# Side-chain preferences at a nanobody interface with a type 11 methyltransferase

The target is a type 11 methyltransferase from Bacteroidota, or possibly one domain of it: MVRVFKTNITDTNLADEFIDSIHLNFSNYIANFDLEDCDNILRIESFNNEICRDSIINLLAEKGFYAEELPD

The binder is a nanobody (VHH) with this starting sequence: QVQLQESGGGLVQAGGSLRLSCAASGTTISTYNVGWYRQAPGKERELVAGINTYGGTMYADSVKSRFTISRDNAKNTVYLQMNSLKPEDTAVYYCAAMSRTRPEYSYWGQGTQVTVSS

The site on the target comprises helical residues (T12, A15, D16, I19, D20, H23), strand residues (I30, N32, F33, D34, R43, E45, S46) and loop residues (S27, N28, L35, E36, D37, F47, N48). Each chain is numbered sequentially, without an antibody numbering scheme. Every structure and outcome described here comes from computational prediction, and none is measured.

## The CDR2 and CDR3 loops

The first variant combines G56S in CDR2 with T101I in CDR3, and is inferior by the score to the starting design. One substitution adds a small hydroxyl side chain and the other trades a hydroxyl for hydrocarbon. Neither design can be placed reliably on the target, so contacts offer no explanation.

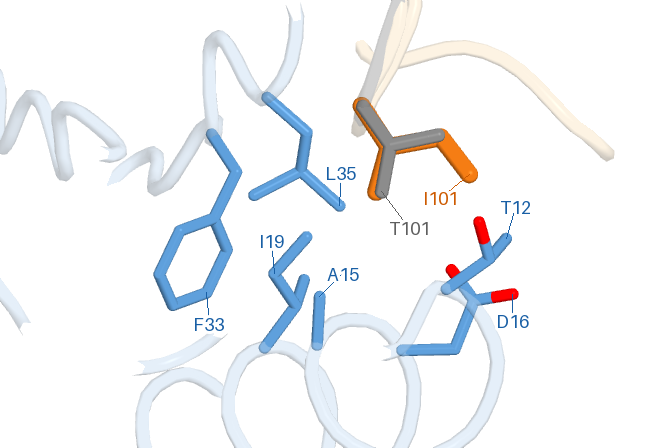
T101I near target T12, A15, D16 and L35, with the old side chain in gray, the new one in orange and target residues in blue. Throughout, dashed lines are the polar contacts of just the one model drawn; the text follows the consensus of the predictions, so the two can differ.

M58R, alone in CDR2, is also inferior. A flexible hydrophobic side chain becomes a positively charged one, but the binder's placement remains uncertain.

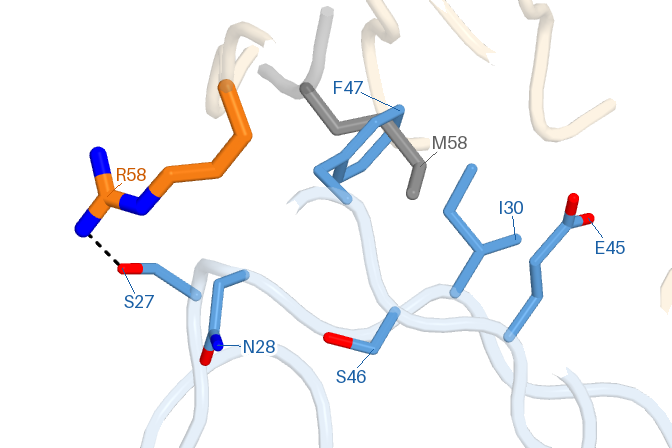
M58R with target S27, N28, I30 and F47.

G56A likewise proves inferior, leaving the starting design as the current lead. Alanine restricts the backbone more than glycine does, although without a dependable model of the complex the cause stays open.

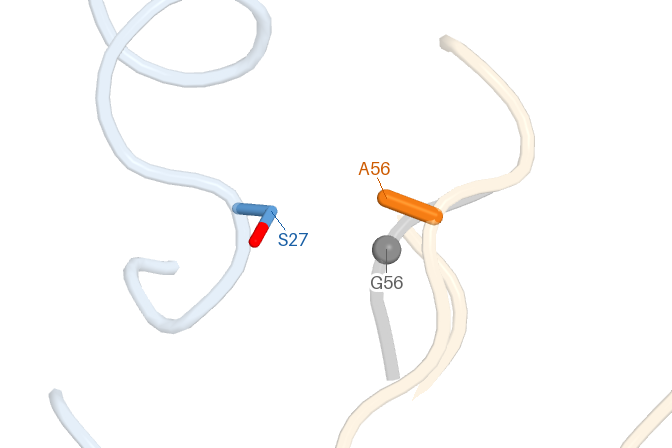
G56A beside target S27.

Together, T101L and P103Y in CDR3 are superior by the score, and both are carried forward. The binder now takes a defined position. Its L101 lies against target T12, A15, D16, F33 and L35, and forms a main-chain hydrogen bond with L35. Binder Y103 rests on target N32 and R43, hydrogen-bonds to R43, and pairs its backbone with that of F33.

Leucine plausibly fills this largely nonpolar patch better than threonine, while replacing proline supplies a backbone NH suited to pairing with a strand. The two contributions cannot be separated.

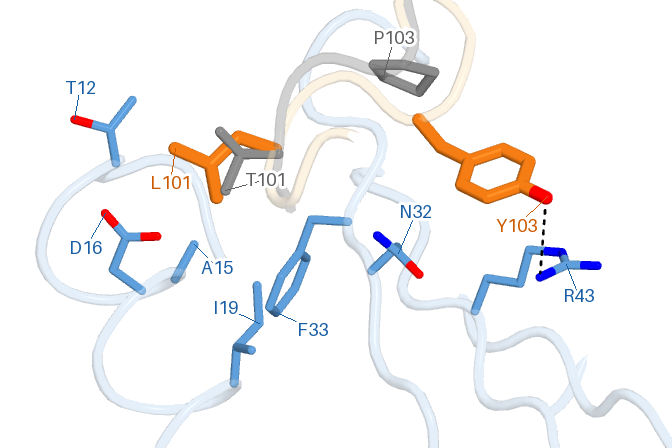
T101L and P103Y among target T12, A15, D16, N32, F33 and R43.

## The target helix, strand and acidic loop

A variant bearing T53D and R100S is far inferior to the new lead. Beforehand, binder T53 hydrogen-bonds to target H23. Binder R100 makes salt bridges with target D16 and D20, lies on I19, and bonds to the backbones of D16 and F33. Afterwards, no reliable arrangement is found. Serine lacks the reach and charge of arginine, and the new aspartate may be unwelcome near an acidic helix, so either could be responsible.

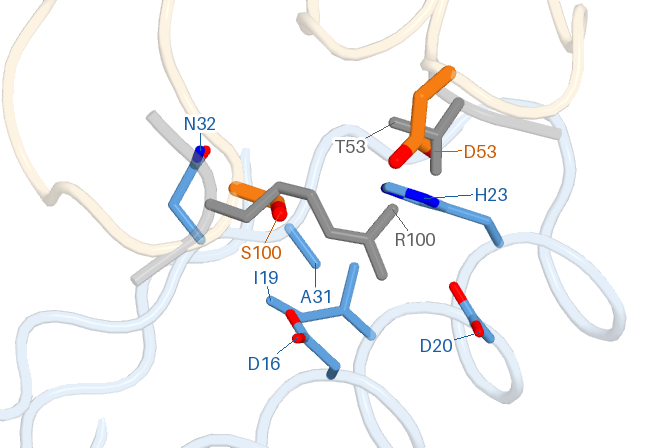
R100S and T53D with target D16, I19, D20 and H23.

The triple substitution G56L, S99P and Y103S is also far inferior by the score, and its placement is uncertain. In the current lead, binder G56 only grazes target S27, whereas S99 makes a backbone hydrogen bond to target N32 and Y103 covers target N32 and R43. Proline could disrupt that backbone bond, and serine gives up the aromatic surface. A penalty from the bulkier leucine cannot be excluded.

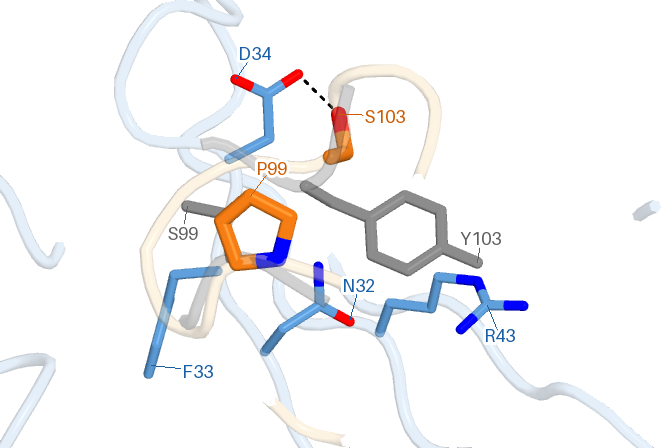
Y103S and S99P alongside target N32, F33, D34 and R43.

E104R is superior and enters the current lead. The original glutamate sits close to target D34 and E36, which share its negative charge. Arginine packs against those same residues and forms salt bridges with target D34 and D37. Since this is the only substitution, the gain belongs to position 104, most likely because repulsion gives way to attraction.

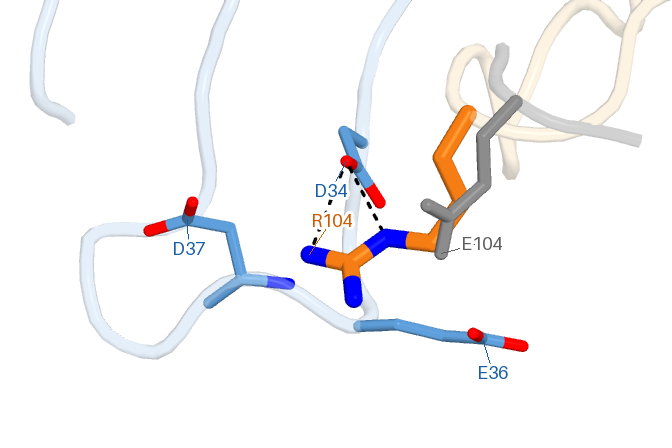
E104R facing target D34, E36 and D37.

Pairing Y59F with R102Y yields a superior variant, and both substitutions are kept. Binder residue 59 in CDR2 scarcely reaches target F47, with or without its hydroxyl. At binder position 102, tyrosine preserves the main-chain bond to target F33 and the contact with E36, and adds packing on L35. Binder L101 meanwhile loses its contact with target F33. An aromatic ring against leucine is a reasonable source of the gain, but R102Y is not tested alone.

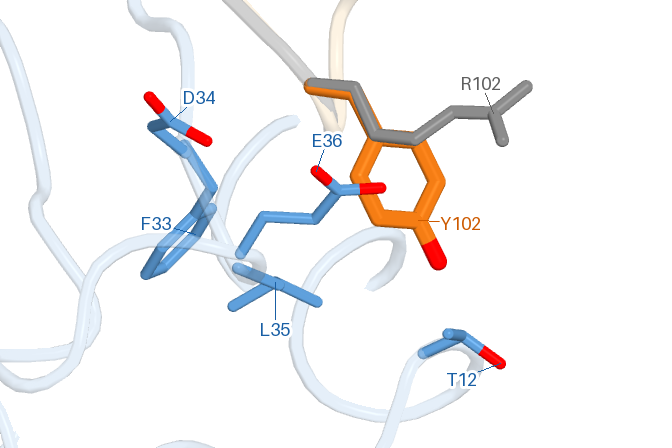
R102Y with target F33, L35 and E36.

## The surface around target I30 and F47, and the neighboring CDR3 contacts

By the score, M98P in CDR3 is far inferior to the current lead. Binder M98 packs against target I30 and makes a backbone hydrogen bond to N32, while proline retains only a marginal contact with N32. Binder M58 also parts from target N28. Proline has neither a long side chain nor a backbone NH, which may account for the cost in this sequence background.

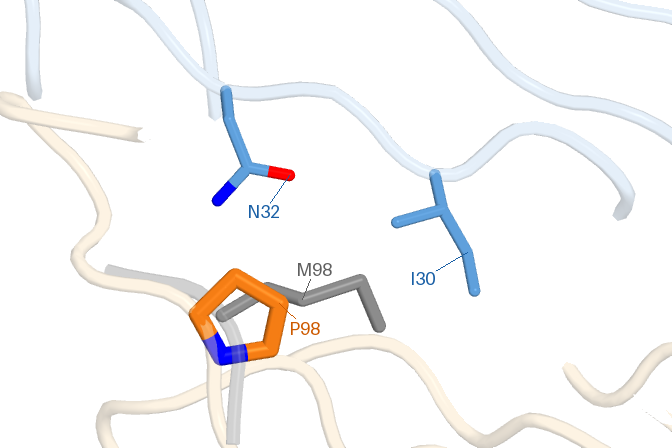
M98P next to target I30 and N32.

The combination of M58L, M98A and Y103F is inferior. Binder M58 spans target N28, Y29, I30 and F47, but leucine reaches only the last two. Binder A98 loses both the packing on target I30 and the bond to N32. Binder F103 keeps the contacts that tyrosine makes in this lead, with target N32, R43 and the F33 backbone. The lost contacts thus point to positions 58 and 98 without distinguishing them.

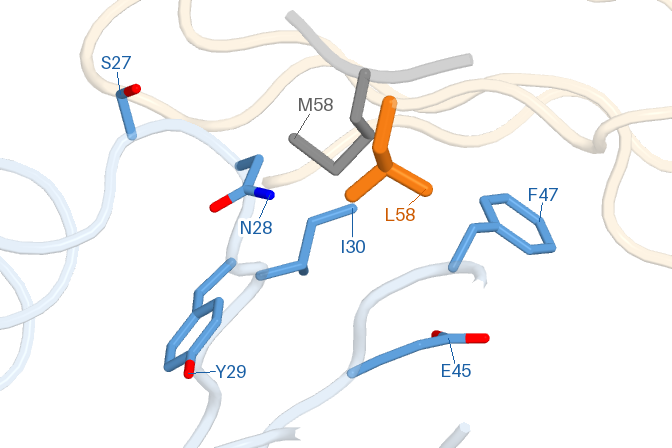
M58L with target N28, Y29, I30 and F47.

Introduced together, T31I, M58R and M98P are superior by the score, and all three pass into the current lead. Binder residue 31 in CDR1 has no persistent target contact before or after. Binder R58 gives up packing on target N28, Y29 and I30, keeps F47, and gains a hydrogen bond to the backbone of S27. Binder P98 again only brushes target N32. Elsewhere, framework Y37 comes to rest on target E45, while binder N33 loses its packing on target I30 and its hydrogen bonds to N32 and the A31 backbone.

M58R alone is inferior in the starting design, and M98P alone is far inferior in the preceding lead, so their effects appear to depend on the surrounding sequence. The interface may settle differently with all three present, but the contacts do not fully explain the gain.

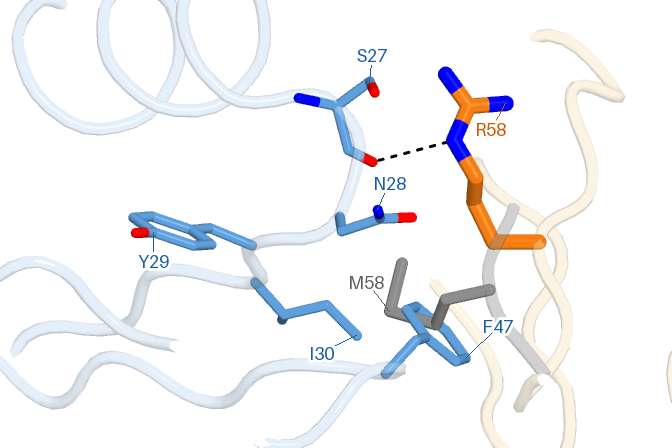
M58R alongside target S27, N28, Y29, I30 and F47.

R58H with L101M gives a far inferior variant, which has no dependable position on the target. Histidine may be too short to reach the target S27 backbone as arginine does. Methionine, unbranched and more flexible, may fit less snugly than leucine against target T12, A15 and D16. Which matters more is unresolved.

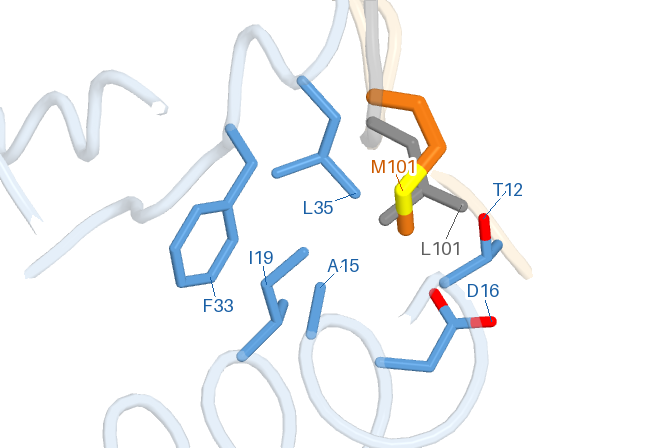
L101M among target T12, A15, D16 and L35.

On its own, R58L is far inferior by the score. Leucine packs against target I30 and F47, but its side chain cannot hydrogen-bond to the S27 backbone. Binder N33 regains contact with target I30 and A31, and binder N52 meets target H23, yet framework Y37 loses both its packing and its hydrogen bond with target E45. In this background, arginine seems to support an arrangement that added contacts elsewhere do not make up for.

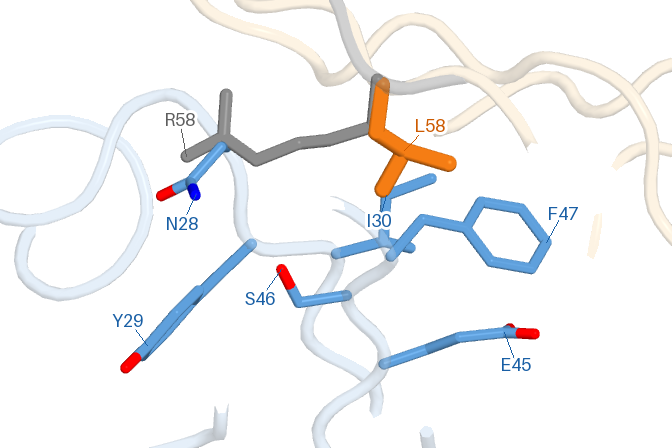
R58L with target I30, E45 and F47, the old binder superimposed on the new pose.

The variant carrying L101Y and Y103P is far inferior as well, and cannot be placed with confidence. Tyrosine may be too large for the patch at target T12, A15 and D16 that leucine occupies. Restoring proline at binder position 103 removes the ring that covers target N32 and R43, and probably disturbs backbone pairing with F33.

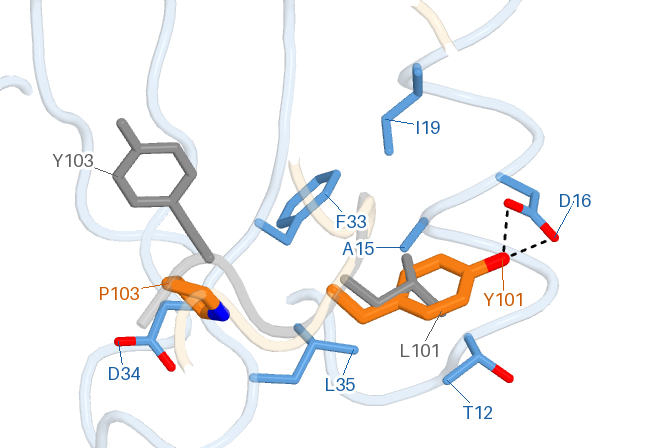
L101Y and Y103P with target T12, A15, D16, F33 and L35.

N33L in CDR1 is superior and is retained. In the lead it replaces, binder N33 makes only a glancing contact with target H23, whereas leucine packs against target I30. The likely benefit is that a polar side chain with no hydrogen-bond partner on the target becomes a nonpolar one beside a nonpolar neighbor.

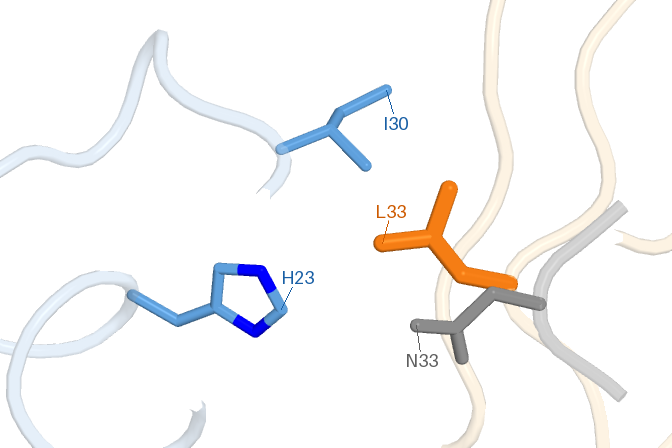
N33L near target H23 and I30.

Combining L33I with R58F is far inferior by the score. Binder I33 still meets target I30 and adds H23. Binder F58 lies on target S27 and F47, as arginine does, but lacks the hydrogen bond to the S27 backbone. That loss echoes R58L and suggests that packing alone is insufficient here, although the different branching of isoleucine may contribute.

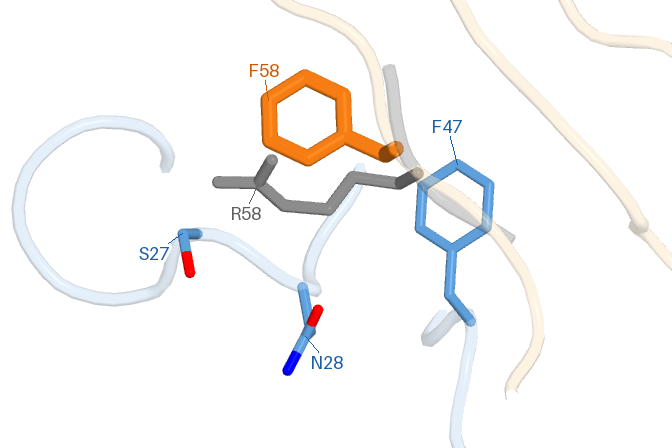
R58F beside target S27, N28 and F47.

## Binder position 100 and the target helix

R100K is about level by the score, and the current lead is unchanged. Binder R100 forms salt bridges with target D16 and D20, packs on I19, and bonds to the D16 and F33 backbones. With lysine, the binder adopts a different pose in which K100 pairs with target D34. A conservative substitution with a similar outcome therefore need not preserve the modelled interface.

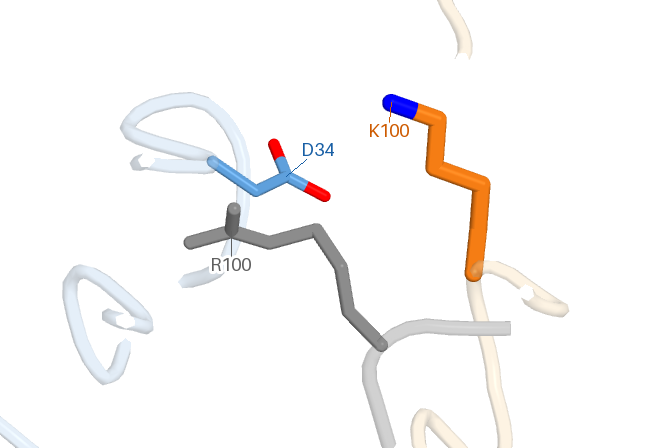
R100K with target D34, the old binder superimposed on the new pose.

The set G50R, R100K and L101Y is far inferior, with no trustworthy placement. Binder G50 in CDR2 lies just within reach of target F47, where arginine might not fit, and tyrosine at 101 may again crowd the target helix. Because R100K alone is roughly neutral, suspicion falls on the other two substitutions or on the combination.

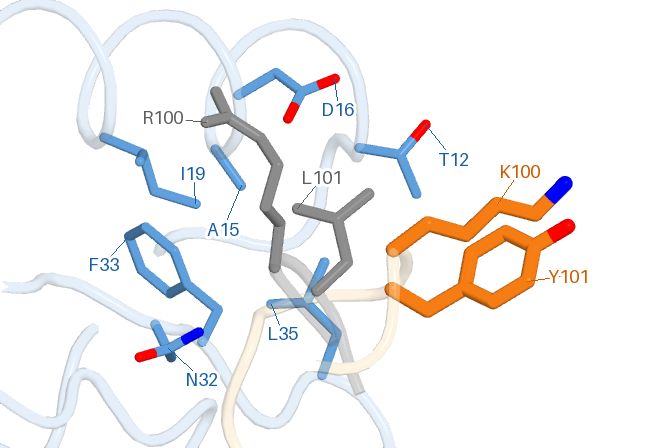
L101Y and R100K with target T12, A15, D16 and I19, the variant superimposed on the earlier design's pose.

L33V together with R100Y is far inferior by the score, and the complex is again poorly defined. Valine shortens the side chain that reaches target I30, and tyrosine cannot form the salt bridges that arginine makes with target D16 and D20. Both variants that remove the charge at binder position 100 fare badly, but each carries a second substitution.

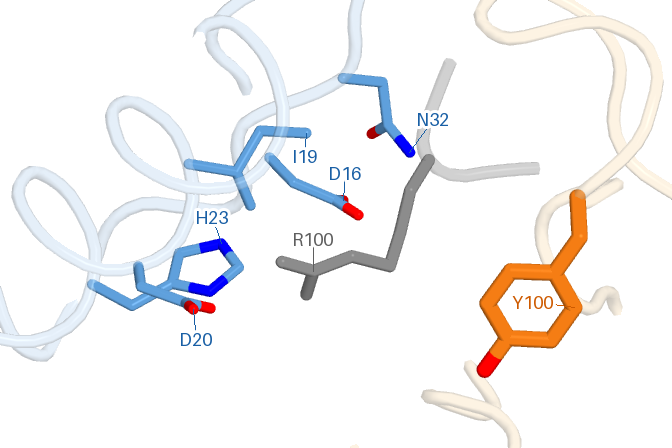
R100Y with target D16, I19, D20 and H23, the variant superimposed on the earlier design's pose.

## The interface as a whole

The best design overall is the lead established by N33L: QVQLQESGGGLVQAGGSLRLSCAASGTTISIYLVGWYRQAPGKERELVAGINTYGGTRFADSVKSRFTISRDNAKNTVYLQMNSLKPEDTAVYYCAAPSRLYYRYSYWGQGTQVTVSS

It carries T31I, N33L, M58R, Y59F, M98P, T101L, R102Y, P103Y and E104R. It is far superior by the score to the starting design and its interface is predicted with confidence, although whether it binds is unknown.

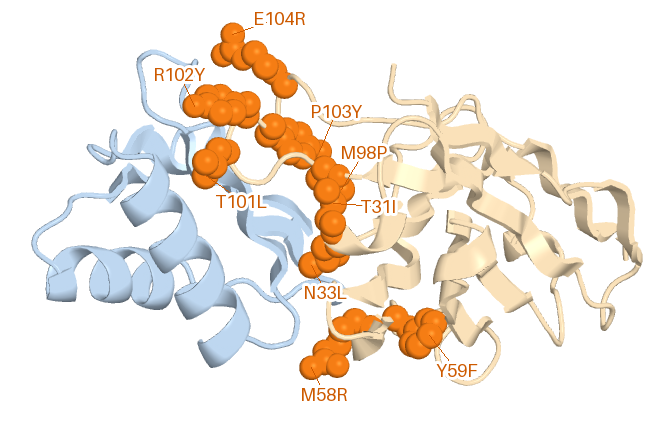
The whole final complex, with the target in pale blue, the binder in pale orange and side chains that differ from the start as orange spheres.

The predictions favor a CDR3 whose residues 99 to 103 make backbone hydrogen bonds along target N32, F33 and L35. On that stretch they favor leucine at 101 against the target helix, and aromatic rings at 102 and 103, the first over target L35 and the second over N32 and R43. Positive charge suits the acidic patches on either side, with binder R100 facing target D16 and D20 and binder R104 facing D34 and D37. Lysine at 100 does about as well, but in another pose. Binder Y105 adds a hydrogen bond to target E36.

Outside CDR3, the models prefer leucine at 33 against target I30 and arginine at 58, which reaches the target S27 backbone while resting on F47. The framework takes part too, with binder Y37 bonding to target E45 and binder L47 covering target I30, E45 and F47.

The predictions disfavor glutamate at binder position 104 and, once this interface is formed, a purely hydrophobic side chain in place of R58. With less certainty, because the evidence comes from combined substitutions, they also disfavor an uncharged residue at 100, tyrosine or methionine at 101, proline at 99, and loss of the ring at 103. Proline at 98 is accepted only alongside T31I and M58R, so it should not be read as a general preference of this target.